The starting design is a 64-residue minibinder with two helices joined by a loop, and it lays its second helix across a helical face of a hemerythrin-like domain-containing protein from Haematospirillum. All structures and effects on binding described here come from computation rather than experiment.

Target sequence: MLEWTEKMSVGSEALDEDHKRLISMLKELNTALKAGSPAETIRDIMVELAAYTDYHFAAEERVLRMARYEGLDEHIEAHNKWRERLSELQTTLEGKADRRSALKLSDFLSDWLIRHILGDDQKFKPAIEALVNRRKAGSGNDGNQSTPES

Starting design: SRRERLRRELRDLEREFRDLKARVRRRLRRARSGRSRRRIRSTARLQRKYYRARIRRVKRALRQ

Folding the sequences together gives this model.
């Protein structure tokens, strides 16, 4: 079941909201593929998903850089592998591949996202919490522009 | 109804998009460096791409 749970929280409300939206979009894609939705609808969902993914990964990586997270390079590598698989799905949907192949890849991406949030993202949670503590909430004059707002 | 749900979704998306634009303007006014401004604009561009695509899809669904 592709649903957000509190176990997926990574210590940032903004990043958690991003994750909720990505999960929702993958559910939407999977439902549309199973229902045999028109190719135009599937293509639109893919554009939305790709755009939001690029936004979210950039925002997350920036926060991790600000937090000086030691695992940043490995984390970026995981994000790049996700992008590659998403690109593969997009190509599959534009080609003559059957619906079964697209569904398998969509399911793989969904499972990967959940595992990534519950695994890799949990590893950076202490770094995010440390960054938040250092910022001294309420100062207001911090010019860092490093908030992970979404 | 389906139409009512879609109209509600469109209103929510348009409000979110307006709020995003306002936030981006405020962050640009407060930014202290060209590097920071470039980053704000780059991120905003990605978010605008998402909102424009989703709003277009909802509007199309309303015309059906």
């Amino acid at each position: 079941m592709l649903e957000w749970t509190e176990k997926m929280s990574v210590g940032s409300e903004a990043l958690d909201e991003d994750h909720k939206r990505l999960i929702s979009m993958l559910k939407e894609l999977n439902t549309a593929l199973k229902a045999g939705s028109p190719a135009e609808t599937i293509r639109d969902i893919m554009v939305e998903l790709a755009a939001y993914t690029d936004y979210h990964f950039a925002a997350e990586e920036r926060v991790l850089r600000m937090a000086r997270y030691e695992g940043l390079d490995e984390h970026i590598e995981a994000h790049n592998k996700w992008r590659e698989r998403l690109s593969e799905l997009q190509t599959t949907l534009e080609g003559k591949a059957d619906r079964r192949s697209a569904l398998k890849l969509s399911d793989f991406l969904s499972d990967w996202l959940i595992r990534h949030i519950l695994g890799d993202d949990q590893k950076f949670k202490p770094a995010i919490e440390a960054l938040v503590n250092r910022r001294k909430a309420g100062s207001g004059n911090d010019g860092n522009q490093s908030t992970p707002e979404s | 109804s389906r139409r009512e749900r879609l109209r509600r979704e469109l209103r929510d998306l348009e409000r979110e998009f307006r709020d995003l634009k306002a936030r981006v303007r405020r962050r640009l006014r407060r930014a202290r460096s060209g590097r920071s401004r470039r980053r704000i604009r780059s991120t905003a561009r990605l978010q605008r791409k998402y909102y424009r695509a989703r709003i277009r899809r909802v509007k199309r669904a309303l015309r059906q």

Toward the end of helix 2, the binder's R54, R57 and R60 meet an acidic patch formed by the target's E28, E40, D44 and E48. Binder Y50 sits mid-interface, while T43, L46 and Q47 gather around the target's Y55. From helix 1, E16 reaches the target's R21.

Trial 1 makes the change R54K in helix 2, where the arginine forms salt bridges with the target's E28 and E48. This is expected to reduce affinity sharply, and the variant cannot be placed reliably on the target. Lysine keeps the charge, so the site probably depends on arginine's longer reach and broad guanidinium group, which can span neighbouring carboxylates.

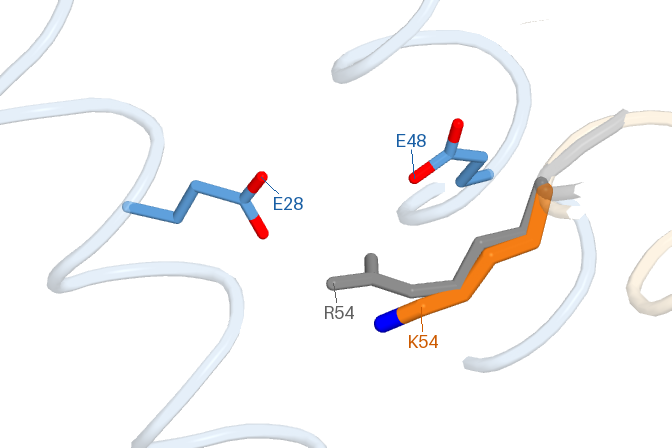
R54K laid onto the parent's pose, with the old side chain in gray, the new one in orange and the target's E28 and E48 in blue. Each close-up shows one of several predicted models, with close polar atoms joined by dashes; a bond that most other predictions lack is treated as absent in the text.

Trial 2 combines R30M and R57K. R30, in helix 1, has no lasting contact with the target, whereas R57 pairs with the target's E28 and E48 and lies against D44 and I45. Together the changes are expected to reduce affinity greatly, and no dependable pose emerges. Disruption of the R57 contacts is a plausible cause, though the effects of the two changes cannot be separated.

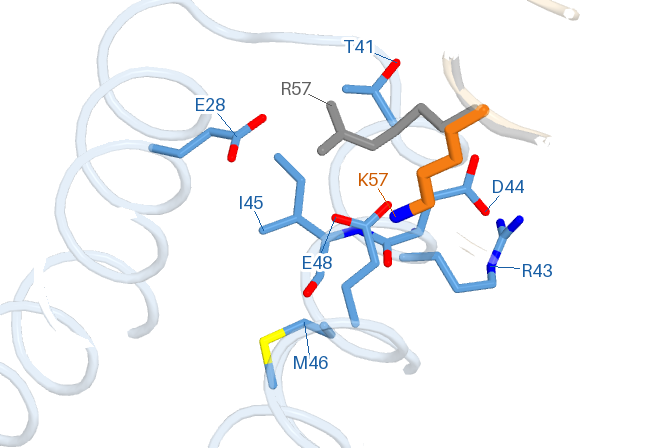
R57K laid onto the parent's pose, near the target's E28, D44, I45 and E48.

Trial 3 changes that same bridging arginine alone, with R57N. A reduction in affinity is expected. The binder adopts a different pose, in which N57 has no consistent partner. A short, neutral amide probably cannot replace a long, positive side chain in this acidic patch.

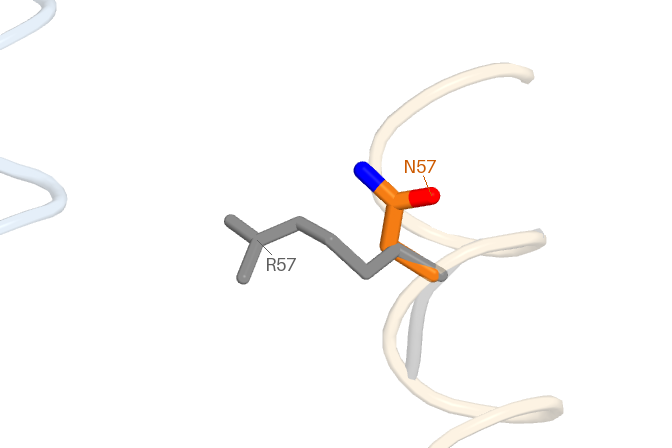
R57N with the parent laid onto the new pose, where no target residue is near enough to be drawn.

Trial 4 tests Q47T, at a glutamine that rests against the target's Y55. The change is expected to reduce affinity. Threonine still touches Y55 and hydrogen-bonds to the backbone of the target's A51, but the binder sits differently. Its shorter, branched side chain may fit poorly in the original arrangement.

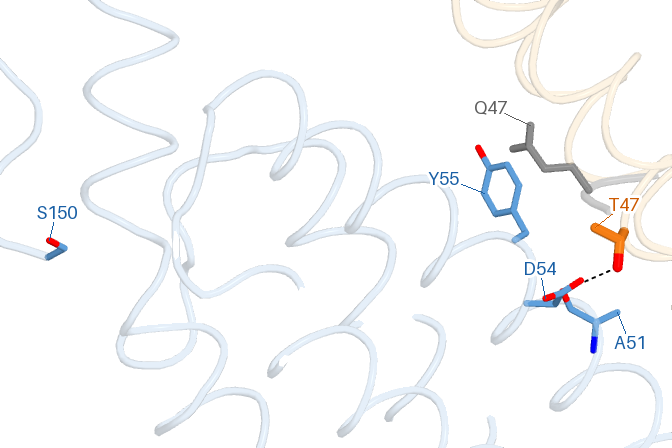
Q47T beside the target's A51, D54 and Y55.

In trial 5, L46I replaces a leucine lying against the target's D54 and Y55. This is expected to reduce affinity steeply, and it leaves the pose uncertain. The two residues match in size and are both hydrophobic, so shape is the likely issue: isoleucine branches right beside the backbone.

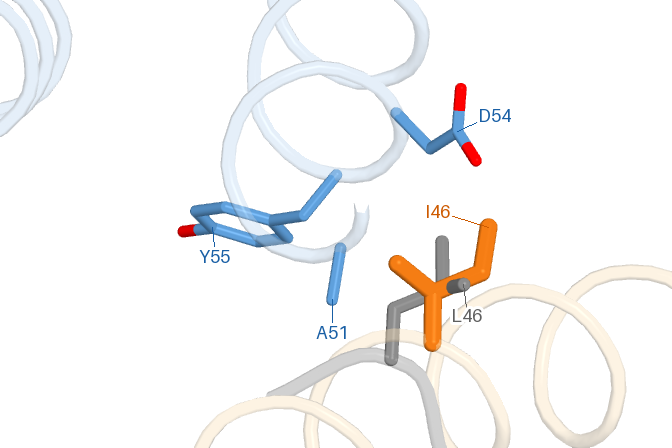
L46I beside the target's A51, D54 and Y55.

Trial 6 turns to helix 1 with E16D, where the glutamate forms a salt bridge with the target's R21. A large reduction in affinity is expected, with no well-defined placement of the binder. Aspartate is one methylene shorter and may hold its charge too far from R21.

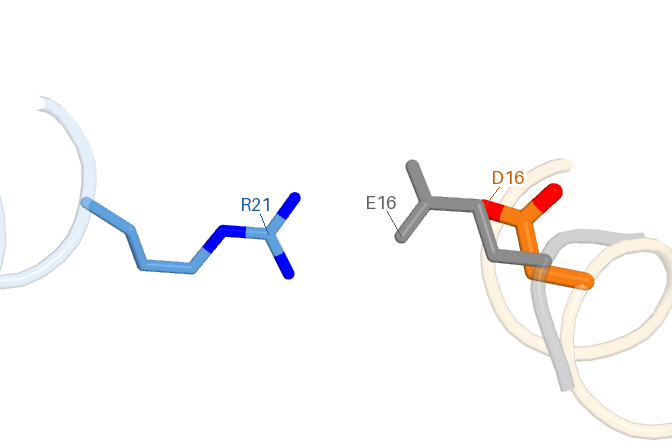
E16D laid onto the parent's pose, with the target's R21.

Trial 7 pairs R23M with R57N. R23, in helix 1, only grazes the target's E149, while R57 bridges the target's E28 and E48. The pair is expected to reduce affinity severely, and no reliable pose is found. R57N alone is less damaging, which suggests that R23M adds a cost in this setting, though its faint contact does not explain why.

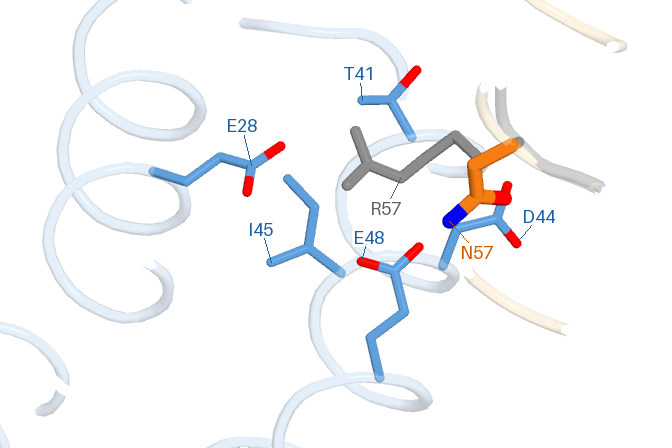
R57N laid onto the parent's pose, near the target's E28, D44, I45 and E48.

Trial 8 makes Y50V in the middle of the interface. The tyrosine nestles against the target's M25, E48 and Y52 and hydrogen-bonds to R21. The change is expected to reduce affinity greatly, and the binder finds no settled position. Valine is probably too small to cover the surface that the ring occupies.

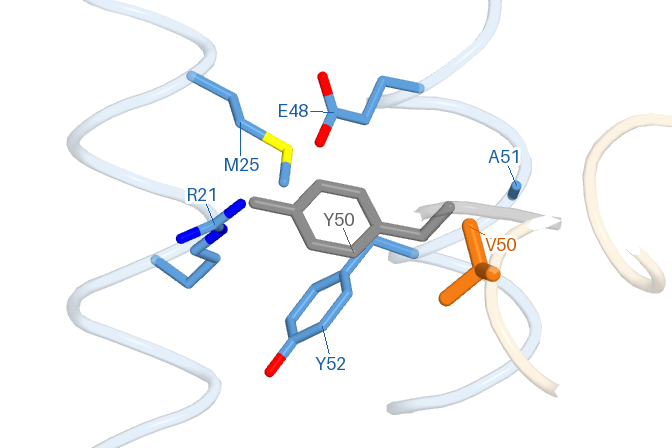
Y50V among the target's R21, M25, E48 and Y52.

Trial 9 tries Y50F at the same tyrosine, whose hydroxyl is all that distinguishes it from phenylalanine. This is expected to reduce affinity, though less than valine does. The pose shifts, putting F50 against the target's A51, Y52 and Y55. The ring appears to supply useful packing, while the polar tip may help determine where it settles.

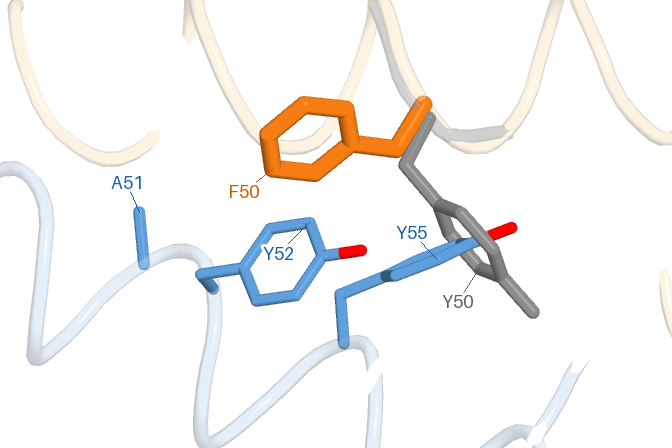
Y50F with the parent laid onto the new pose, beside the target's A51, Y52 and Y55.

Trial 10 introduces L46N, at the leucine touching the target's D54 and Y55. The change is expected to enhance affinity, and this variant becomes the parent. N46 keeps the contact with Y55. Elsewhere, binder A53 now meets the target's V47, binder R56 forms a salt bridge with the target's D44, and Y50 loses its hydrogen bond to the target's R21, so that bond appears dispensable. Asparagine is polar and lacks isoleucine's branch beside the backbone, which may let the helix seat better next to the acidic D54.

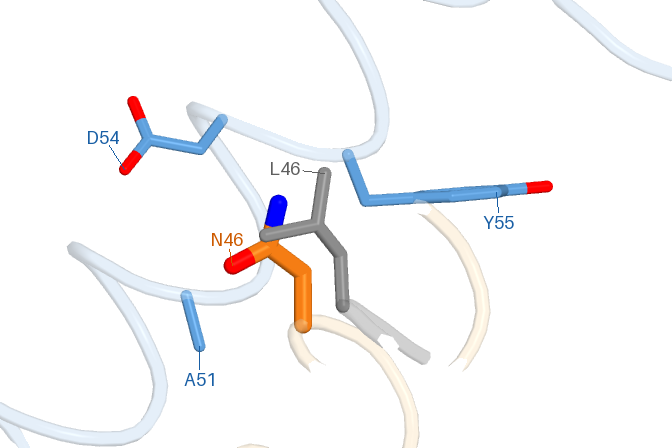
L46N beside the target's A51, D54 and Y55.

Trial 11 applies Y50M to the new parent, in which the ring still lies against the target's M25, E48 and Y52. It is expected to reduce affinity sharply, and the pose becomes unreliable. Taken with the valine and phenylalanine results, this suggests that hydrophobicity alone is insufficient and that the site prefers a flat ring with a polar tip.

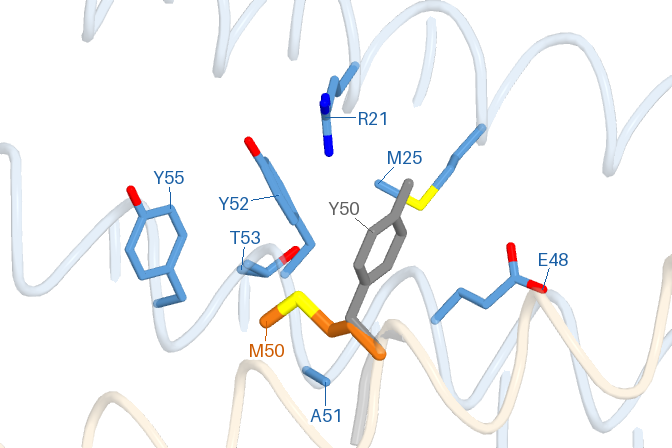
Y50M laid onto the parent's pose, among the target's R21, M25, E48 and Y52.

Trial 12 places R60Y near the end of helix 2, where the arginine forms salt bridges with the target's E40 and D44. A large reduction in affinity is expected. Y60 makes no persistent contact, and binder A53 leaves the target's V47, although Y50 now touches the target's R21. Positive charge probably holds this end of the helix against the acidic patch.

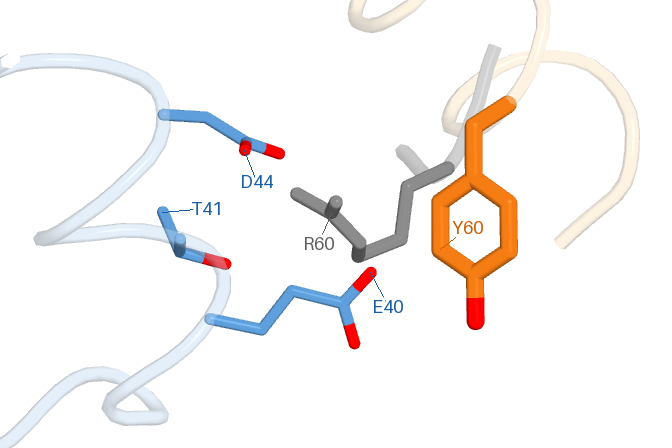
R60Y near the target's E40, T41 and D44.

Trial 13 brings T43Q and K49I together in helix 2. In the parent, T43 rests on the target's Y55, and K49 just brushes the target's V47 and A51. The pair is expected to enhance affinity, and both changes are carried forward. Q43 stays against Y55 and adds a hydrogen bond to its backbone, while I49 sits against A51. Glutamine's reach and isoleucine's match to a nonpolar spot could each help, but neither is tested alone.

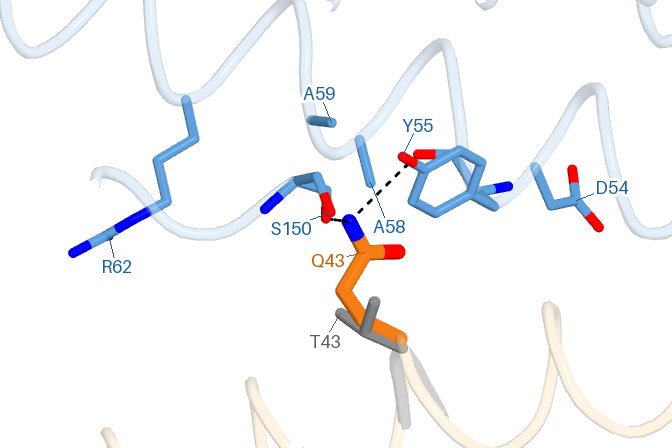
T43Q near the target's D54, Y55, A58 and A59.

Trial 14 makes Q47V, at the other glutamine lying on the target's Y55. This is expected to reduce affinity substantially. Valine still touches Y55, but binder Q43 loses its backbone hydrogen bond and binder R39 moves off the target's R62. As with threonine, a short side chain branched beside the backbone seems to disturb how this stretch of helix sits.

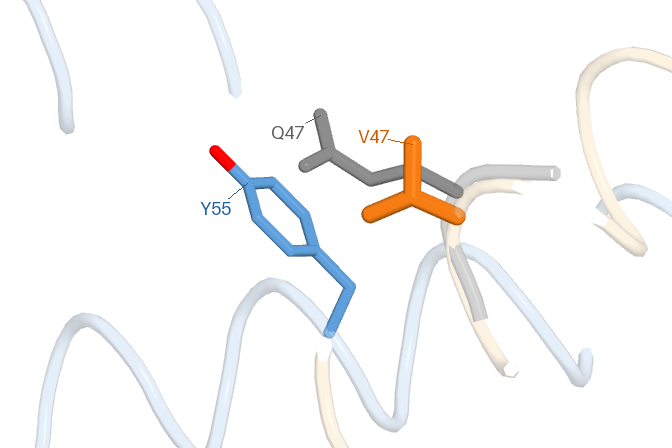
Q47V beside the target's Y55.

Trial 15 tests R39F, early in helix 2, where the arginine lies against the target's similarly charged R62. The change is expected to enhance affinity and joins the parent. F39 contacts the target's A58 and R62. It probably relieves charge repulsion while offering a ring that suits both the alanine's methyl group and the arginine's side chain.

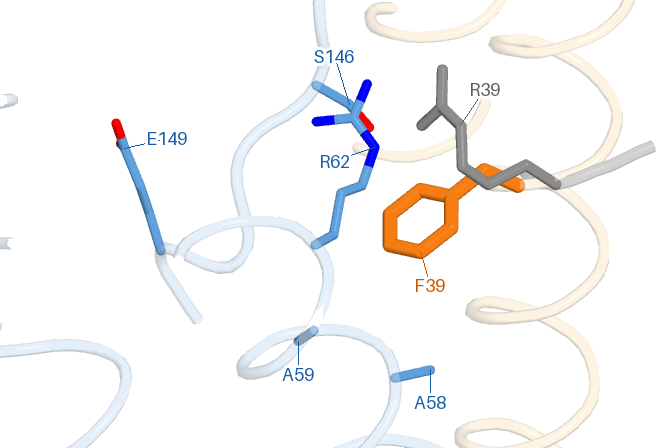
R39F near the target's A58, A59 and R62.

Trial 16 makes R32S in the binder's loop, where the arginine touches the target's N144. Affinity is expected to stay about the same, and the parent is retained. S32 has no regular partner, which suggests that this contact between loops contributes little.

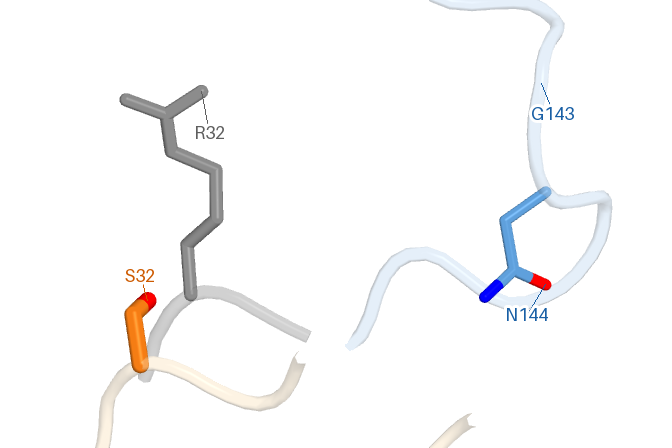
R32S near the target's G143 and N144.

Trial 17 introduces R27F in helix 1, at an arginine that only skims the target's T147 and S150. It is expected to reduce affinity greatly. The binder takes a different pose, with F27 against the target's V47, A50, A51 and D54. The new ring may compete for surface that helix 2 otherwise occupies.

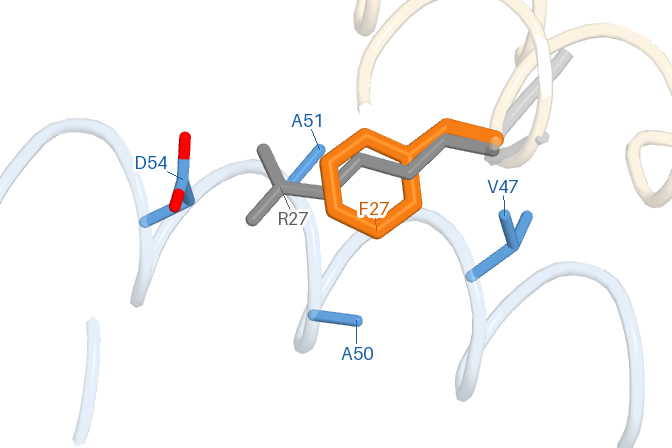
R27F with the parent laid onto the new pose, beside the target's V47, A50, A51 and D54.

The best design is the one from trial 15, carrying R39F, T43Q, L46N and K49I. Together these changes are expected to enhance affinity greatly over the start, and the interface is predicted with confidence. In this model, the binder's Y51 also hydrogen-bonds to the target's R21.

Final design: SRRERLRRELRDLEREFRDLKARVRRRLRRARSGRSRRFIRSQARNQRIYYRARIRRVKRALRQ

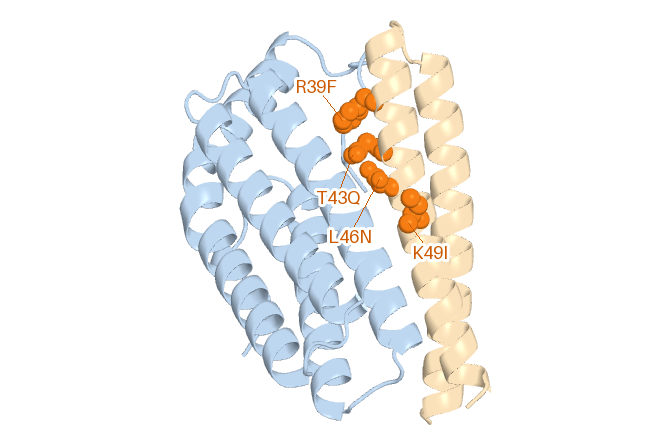
The final complex, with the target in pale blue, the binder in pale orange and the side chains that differ from the start as orange spheres.

The predictions favor a binder that presents arginines at 54, 57 and 60 to the target's acidic patch, supported by R56. They also favor tyrosine at 50 against the target's M25, E48 and Y52, and glutamate at 16 to reach the target's R21. Around the target's Y55, the preferred side chains are amides, with asparagine at 46 and glutamine at 47. Glutamine at 43 and isoleucine at 49 are favored as a pair, and phenylalanine at 39 suits the target's A58 and R62.

The same predictions argue against shortening the salt-bridging residues even when their charge is kept, placing side chains that branch beside the backbone at 46 or 47, and replacing the tyrosine at 50. They also disfavor a positive charge next to the target's R62, and an aromatic ring at binder position 27, where it may draw the binder into another pose.